The target is a BrnT family toxin from a Deltaproteobacteria bacterium.

Target sequence: MRFRELEAEWDDDNIEHIARHGVTPEEVEEIVYEDCYPSWIVRGRRRGIKETRWTVFGQTCAGRYLIAVIAPYTQRGVWRAVTARDMEHHTRRRYQQWRRS

Starting nanobody, numbered sequentially along the chain: QVQLQESGGGLEQPGGSLRLSCATSGVSDDVLFVGWYRQAPGKQRELVATFLMGGGTDYADFVEGRFTISRDNAKNTVYLQMNGLRPEDTAVYYCHADVLDDEDDELKDYWGQGTQVTVSS

This is the structural model for those sequences.
């Protein structure tokens, strides 16, 4: 499922949250919208009353390998970042292999 | 709350086999990774094998096809089958899970206490 028709919704809370890992809103948007490289996108499990979350494994245009967790709010036309951080070495190799296939 | 408990370590001879088990509990959140790391004396902890969210597995290069990660979801247990053991495989093996915590929306790493694997020289 691609999120190209949804807008990113940013506020102080989720900007500060991803900033703990040195990640910017622009970097998350690049991997969610697949601006430079394709992203491996996996649907998470639904738990309780929480919205369905999606995990995005992608590479930014500058070459940074990121994992982002996002939540779509389709009726509001937006998605929100839940968290984001760098891929560890084993995840990076897995993503590169996936991307080549 | 996520808890990980390893078992199955021990002493083995070169060429031998061991099967490690990691009992998992309290996994109510999304699990991004679950698998095995190892740490030999004086070295940094390194990945051995892991399951990835959405399916699939990843192995460190040094595994060279000798180890296999598997799981039994009915028992909430992850296994590492270790064949063709070598003295350089001597290490403490740790179960590891990376989980998205619903309370604070952080990816959190959980580690077991470790199980010793010793391969005689």
């Amino acid at each position: 499922m691609r999120f190209r028709e949804l807008e990113a919704e940013w506020d102080d809370d989720n900007i500060e949250h991803i900033a703990r890992h040195g990640v910017t809103p622009e970097e998350v948007e690049e991997i969610v919208y697949e601006d430079c490289y394709p992203s491996w996108i996996v649907r998470g499990r639904r738990r309780g009353i929480k919205e369905t979350r999606w995990t995005v494994f992608g590479q930014t245009c500058a070459g940074r390998y990121l994992i982002a967790v996002i939540a779509p709010y389709t009726q509001r036309g937006v998605w929100r970042a839940v968290t984001a951080r760098d891929m560890e070495h084993h995840t990076r190799r897995r993503y590169q292999q996936w991307r080549r296939s | 709350q996520v808890q990980l408990q390893e078992s199955g370590g021990g002493l083995e001879q070169p060429g031998g086999s061991l099967r490690l088990s990691c009992a998992t509990s309290g996994v109510s959140d999304d699990v991004l990774f679950v698998g095995w790391y190892r740490q030999a004396p004086g070295k940094q902890r390194e990945l051995v094998a892991t399951f990835l969210m959405g399916g699939g597995t990843d192995y460190a290069d040094f595994v060279e096809g000798r180890f296999t990660i598997s799981r039994d979801n009915a028992k909430n247990t992850v296994y590492l089958q270790m064949n063709g053991l070598r003295p350089e495989d001597t290490a403490v093996y740790y179960c590891h899970a990376d989980v998205l915590d619903d309370e604070d929306d952080e990816l959190k790493d959980y580690w077991g206490q470790g199980t010793q694997v010793t391969v005689s020289s």

All structures and outcomes here come from computed predictions, not from measurements of binding.

Is predicted binding worse or better with glutamate in place of the binder's Leu100 and tryptophan in place of Asp102?

Result: Neither. In CDR3, Asp102 gives up its salt bridge to the target's Arg53, but Glu100 forms one, perhaps compensating. Trp102 lies against the target's Arg46, Ile49, Glu51 and Arg53, while the binder shifts and loses contacts with His90 and Arg94. The starting sequence remains the working design.

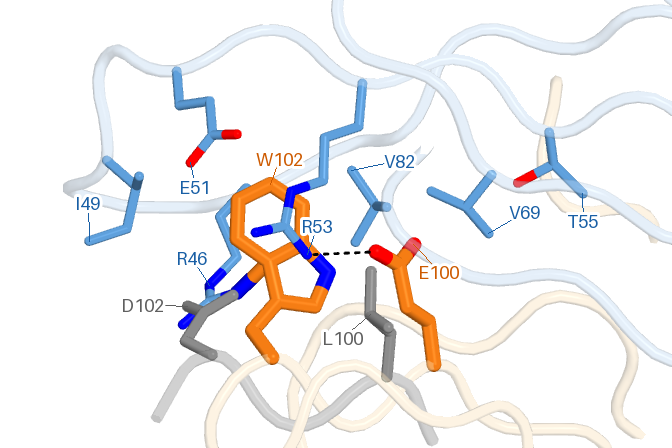
Trp102 and Glu100 near the target's Arg46, Ile49, Arg53 and Val69, with old side chains gray, new ones orange and target residues blue. Throughout, dashed lines are the polar contacts of just the one model drawn; the description keeps to bonds found in a majority of the models.

How does a variant with valine in place of Thr57 and asparagine in place of Leu107 compare in predicted binding?

Result: Far behind, and it is dropped. Thr57 in CDR2 made a backbone hydrogen bond to the target's Arg94, and Leu107 in CDR3 rested on Thr83 and Arg85. No reliable pose emerges. Losing leucine's hydrophobic surface may matter, but the changes cannot be separated.

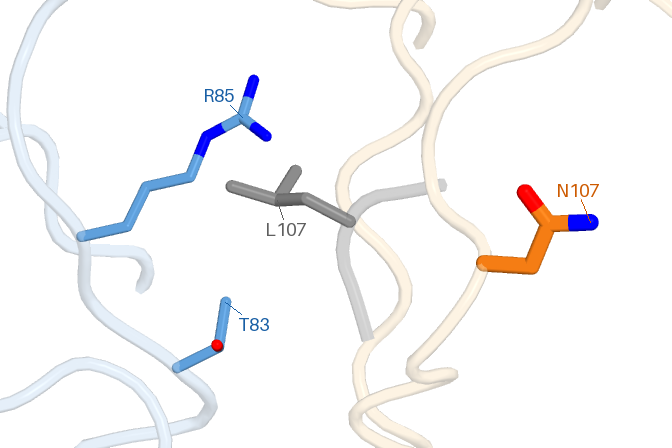
Asn107 in place of leucine, overlaid on the earlier pose beside the target's Thr83 and Arg85.

Would lysine in place of Phe33 and glutamate in place of Asp104 improve predicted binding?

Result: Yes, and this becomes the working design. Phe33 in CDR1 touched the target's Ile67 and Thr91; Lys33 instead forms a salt bridge with Glu88 and a hydrogen bond to His90. Position 104 in CDR3 only grazes the target's His17 either way. Lysine's polar contacts are the likelier cause, though it is not tested alone.

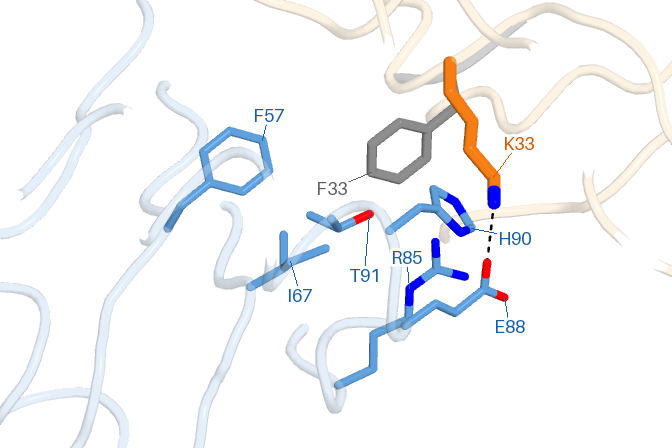
Lys33 in place of phenylalanine, among the target's Ile67, Glu88, His90 and Thr91.

Is predicted binding gained or reduced with asparagine in place of Asp30 and alanine in place of Glu106?

Result: Greatly reduced, so neither is kept. Asp30 in CDR1 lay against the target's Gly44 and hydrogen-bonded to the Arg45 backbone, while Glu106 in CDR3 hydrogen-bonded to His21 and Thr83. The variant has no dependable pose. Each change removes negative charge facing an arginine-rich surface, and either could be responsible.

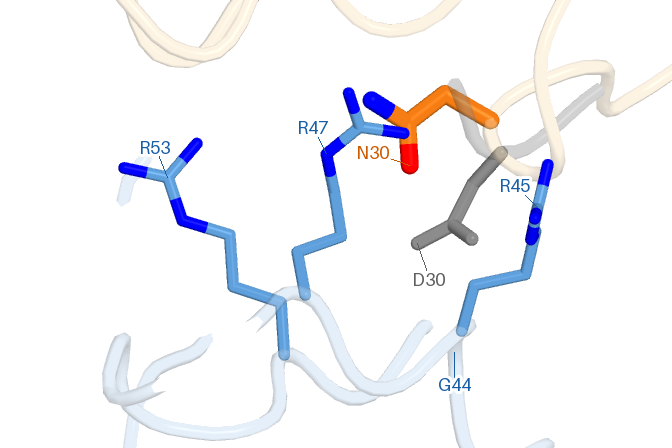
Asn30 in place of aspartate, overlaid on the earlier pose near the target's Gly44, Arg45 and Arg47.

Is modelled binding worse or better with phenylalanine in place of Leu52?

Result: Better, and the change is kept. Leu52 in CDR2 touched the target's Arg94, whereas Phe52 reaches His90 as well, and the binder's Gly55 gains a backbone hydrogen bond to Arg94. The broader, flat ring probably fits this helix more fully.

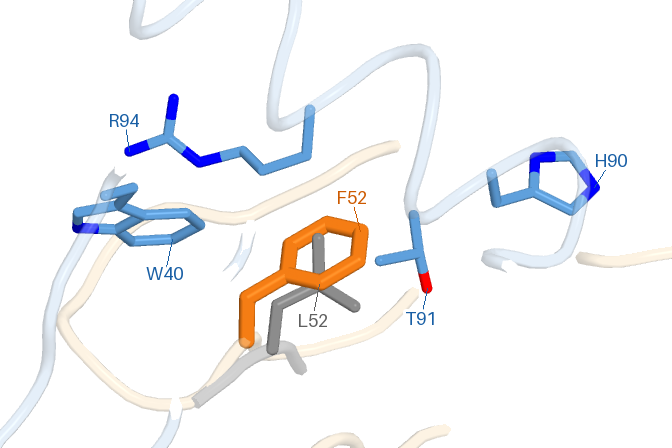
Phe52 in place of leucine, with the target's Trp40, His90, Thr91 and Arg94.

How does threonine in place of Leu107 stack up against the working design in predicted binding?

Result: Far behind, so leucine stays. Leu107 rested against the target's Arg85, and with threonine the complex cannot be placed with confidence. This isolated change, like the earlier asparagine variant, suggests that a shorter, polar side chain cannot replace leucine's packing.

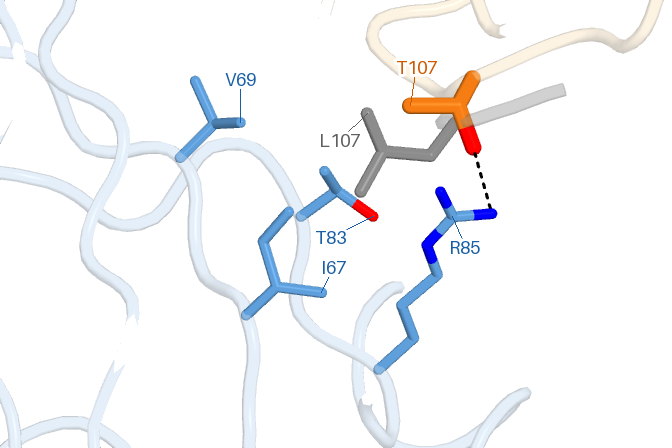
Thr107 in place of leucine, near the target's Ile67, Val69, Thr83 and Arg85.

Would swapping in phenylalanine in place of Asp98 improve modelled binding?

Result: No, it is a sideways move and is not adopted. Asp98 in CDR3 has no consistent contact in the working design, and Phe98 only brushes the target's Ile67 and Arg85. Contacts gained and lost in CDR1 may cancel out.

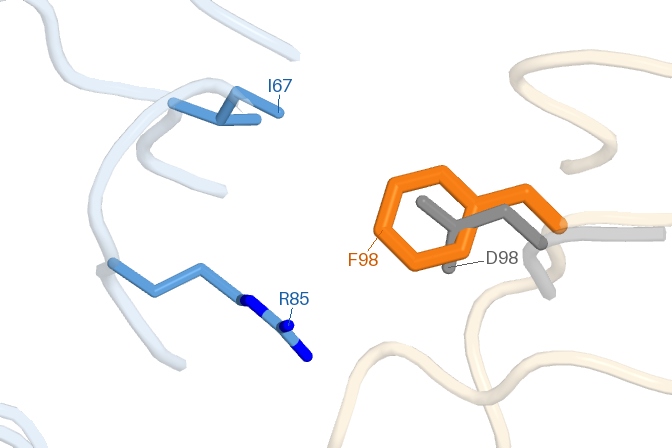
Phe98 in place of aspartate, beside the target's Ile67 and Arg85.

Is expected binding gained or reduced with asparagine in place of Asp30 and tyrosine in place of Leu32?

Result: Sharply reduced, and both are discarded. In CDR1, Tyr32 trades leucine's contact with the target's Thr55 for Phe57 and a hydrogen bond to Arg85. Asn30 hardly reaches the target's Gly44 and Arg45, losing aspartate's hydrogen bond. Both Asn30 variants fare badly, which casts suspicion on that change without isolating it.

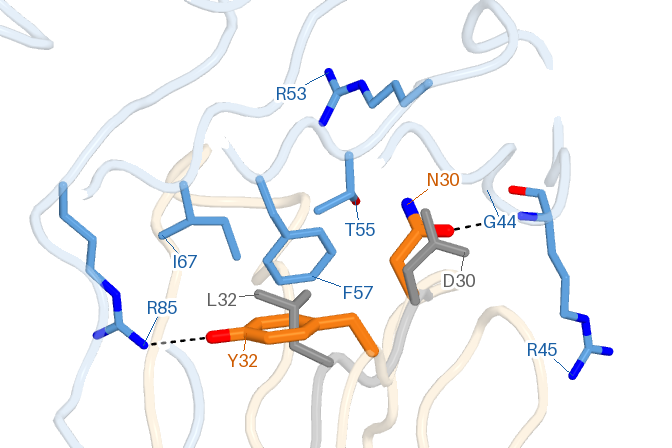
Tyr32 and Asn30 in place of leucine and aspartate, with the target's Gly44, Arg45, Thr55, Phe57 and Arg85.

Is predicted binding worse or better with leucine in place of Met53, glutamate in place of Gly55 and phenylalanine in place of Asp98?

Result: Better, and all three enter the working design. In CDR2, Met53 touched the target's Val42 and Thr55, whereas Leu53 meets the aromatic Trp40 and Phe57. Glu55 loses glycine's backbone bond to the target's Arg94, and Phe98 now settles against Ile67 and Arg85. Improved hydrophobic packing is plausible, but Phe98 alone made no difference, so the gain seems to need a CDR2 change.

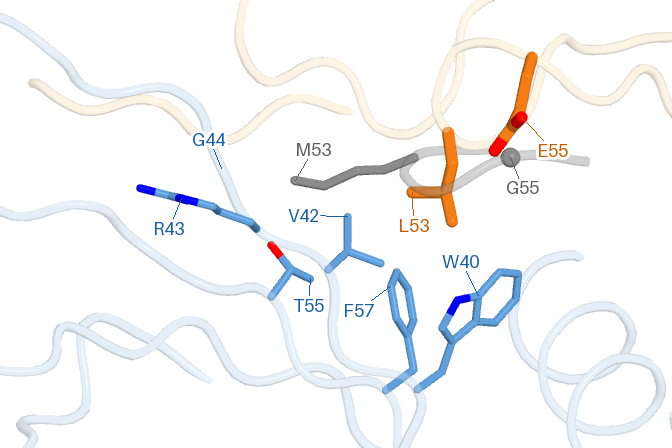
Leu53 and Glu55 in place of methionine and glycine, near the target's Trp40, Val42, Thr55 and Phe57.

How does a variant with glutamate in place of Asp102 and isoleucine in place of Glu104 compare in modelled binding?

Result: Roughly level, so the working design stands. Glu102 keeps aspartate's salt bridge to the target's Arg47 but loses the one to Arg53 and a backbone bond to Lys50. Ile104, like glutamate, scarcely meets the target's His17, which may explain why such different chemistry is tolerated.

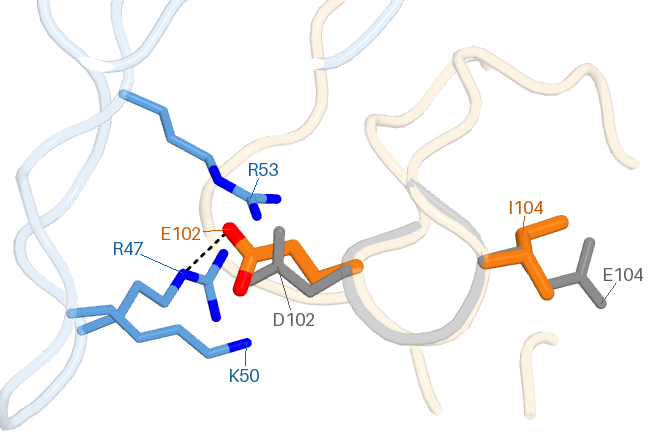
The variant with Glu102 and Ile104, shown with the target's Arg47, Lys50 and Arg53.

Would alanine in place of Phe98 and asparagine in place of Asp102 improve predicted binding?

Result: No, it is a setback and is not kept. Ala98 loses the ring's contacts with the target's Ile67 and Arg85. Asn102 touches the target's Arg46 and hydrogen-bonds to Arg53, but cannot form aspartate's salt bridges. Lost packing, lost charge or both could be the cause.

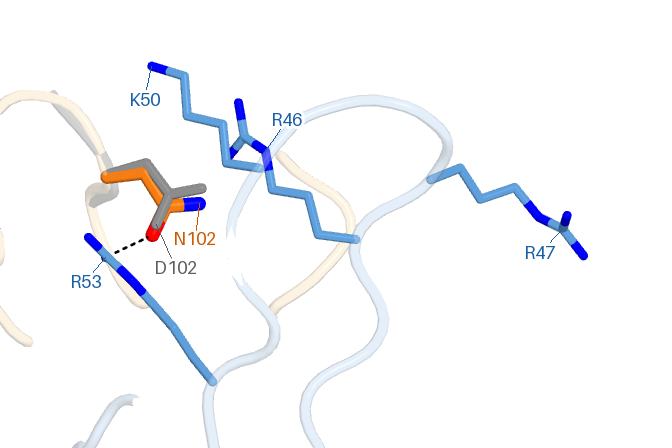
Asn102 in place of aspartate, among the target's Arg46, Arg47, Lys50 and Arg53.

Is computed binding gained or reduced with asparagine in place of Asp109?

Result: Neither, and the working design is unchanged. Asp109 in CDR3 only skimmed the target's Arg85. Neutral Asn109 hydrogen-bonds to the target's Glu88, but the binder's Lys33 loses its salt bridge to that residue, so the effects may offset each other.

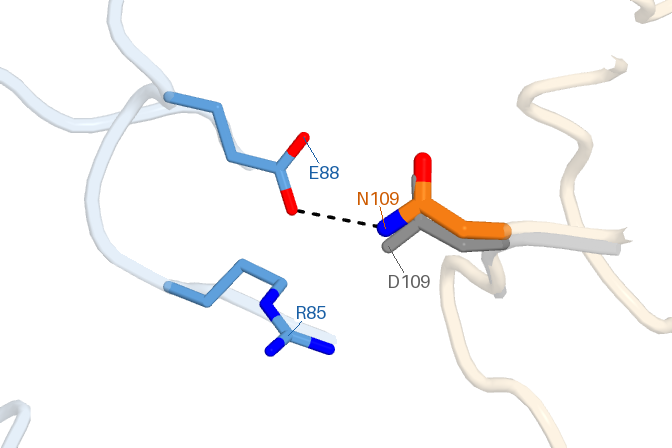
Asn109 in place of aspartate, with the target's Arg85 and Glu88.

Is predicted binding worse or better with leucine in place of Val34 together with asparagine in place of Asp109?

Result: Better, and both are carried forward. Asn109 again replaces Lys33 as the partner of the target's Glu88. Since that alone was neutral, Leu34 in CDR1 appears to make the difference, yet neither it nor valine steadily touches the target. The effect may be indirect: the binder's nearby Asp30 gains contact with the target's Arg46, and Leu32 moves from Phe57 to Thr55.

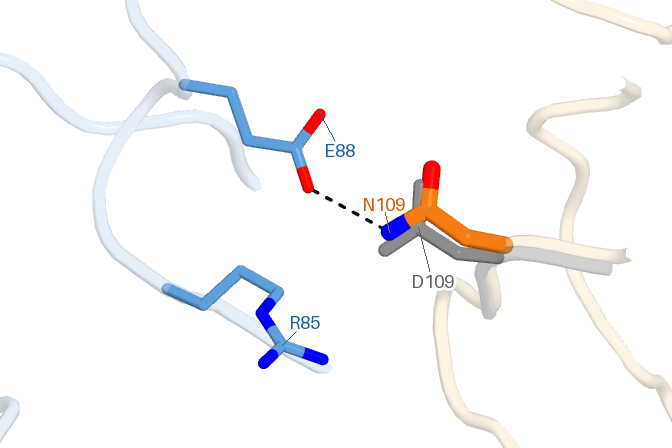
Asn109 in place of aspartate in this variant, beside the target's Arg85 and Glu88.

How does a variant with glutamate in place of Asp29 and glutamine in place of both Asp58 and Leu100 stack up in predicted binding?

Result: Far behind, and it is set aside. Position 29 in CDR1 stays at the fringe of the target's Arg45, and Gln100 keeps leucine's contact with Val69 while adding a hydrogen bond to Arg46. Gln58 in CDR2 loses aspartate's salt bridge to the target's Arg94, and Lys33 lets go of His90. A weaker hold on that helix is a plausible cause, though no change is isolated.

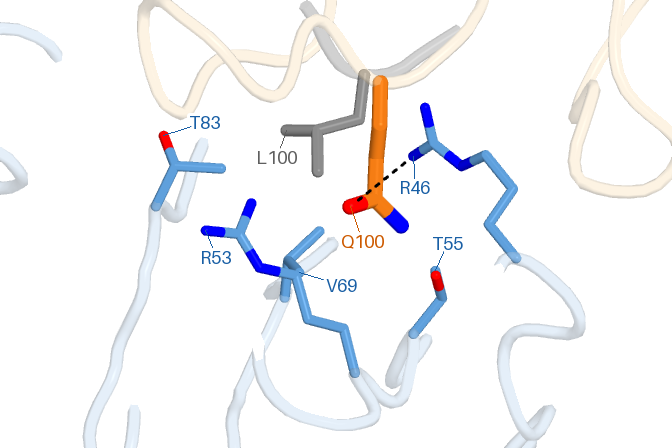
Gln100 in place of leucine, near the target's Arg46, Arg53 and Val69.

Would alanine in place of Val31 and proline in place of Lys33 improve modelled binding?

Result: No, it is a large setback, and neither is retained. Ala31 gains a contact with the target's Val42, but Pro33 loses lysine's hold on His90 and only brushes Thr91. The binder's Asp30 also loses contacts with the target's Arg45 and Arg46. Proline's constrained backbone may distort CDR1, although alanine could contribute.

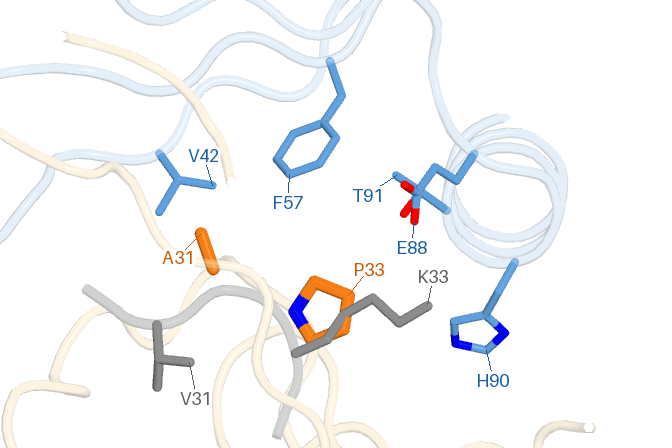
Pro33 and Ala31 in place of lysine and valine, with the target's Val42, His90 and Thr91.

Is predicted binding gained or reduced with phenylalanine in place of Leu100 and glycine in place of Asp105?

Result: Neither, so the working design stays. In CDR3, Gly105 keeps the backbone hydrogen bond to the target's His17 but loses aspartate's salt bridge to Arg53 and contact with Val82. Phe100 extends beyond the target's Val69 to Arg53, Val82 and Thr83, possibly making up for that loss.

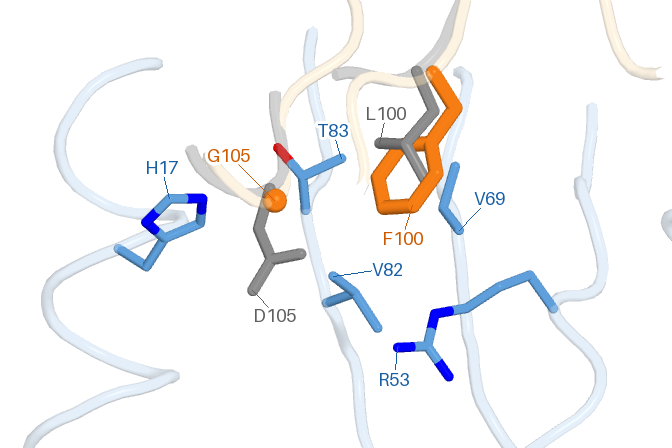
Phe100 and Gly105 in place of leucine and aspartate, among the target's His17, Arg53, Val69, Val82 and Thr83.

Is expected binding worse or better with isoleucine in place of Asp29 and serine in place of Asp105?

Result: About the same, and neither is adopted. Ile29 lies against the target's Arg45 and Arg46 and makes a backbone hydrogen bond to Arg45, which aspartate only grazed. Ser105, like glycine, keeps just the backbone bond to the target's His17. The Asp105 side chain may be dispensable, or its loss may again be offset.

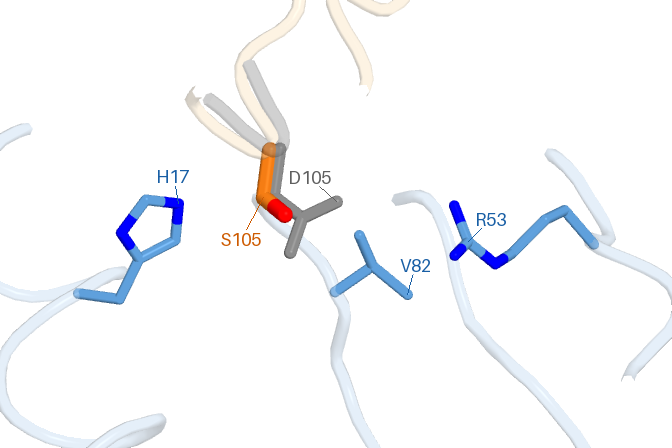
Ser105 in place of aspartate, with the target's His17, Arg53 and Val82.

Which design is best overall?

The working design with Lys33, Leu34, Phe52, Leu53, Glu55, Phe98, Glu104 and Asn109 is predicted to bind far better than the start, with a confidently modelled interface.

Final sequence: QVQLQESGGGLEQPGGSLRLSCATSGVSDDVLKLGWYRQAPGKQRELVATFFLGEGTDYADFVEGRFTISRDNAKNTVYLQMNGLRPEDTAVYYCHAFVLDDEEDELKNYWGQGTQVTVSS

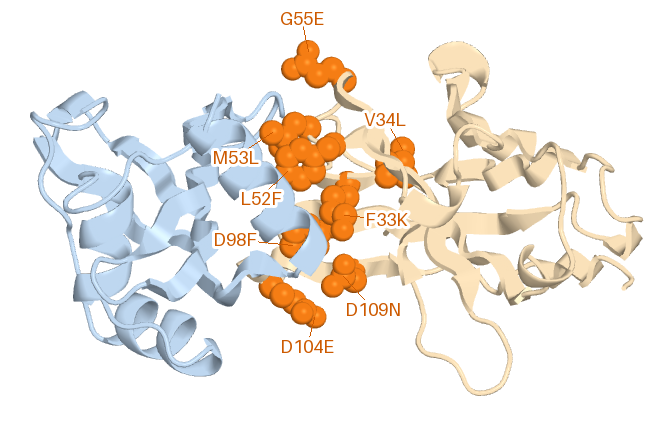
The whole final complex, with the target pale blue, the binder pale orange and side chains that differ from the start as orange spheres.

What does this target want from a binder?

The predictions favor hydrophobic packing bordered by well-placed polar groups. The clearest single-change evidence supports an aromatic ring at binder position 52, which finally contacts the target's Trp40, Phe57, His90, Thr91 and Arg94, and leucine at 107, against Ile67, Val69 and Thr83. Leu34 seems to help indirectly, at least alongside Asn109.

Combined changes give less certain support to Leu53 against the target's aromatic residues, Lys33 at His90, and acids where the target offers cations or hydrogen-bond donors: Asp30 at the Arg45–Arg46 loop, Asp58 at Arg94, Asp102 at Arg46 and Arg53, and Glu106 at His21 and Thr83. Binder positions 100, 104 and 105 appear more forgiving.

The predictions argue against small polar residues at 107 and, more tentatively, against proline at 33 or removing the charge at 30, 58 or 106. A new contact is not enough by itself, since several variants gain one while giving up another and come out no better.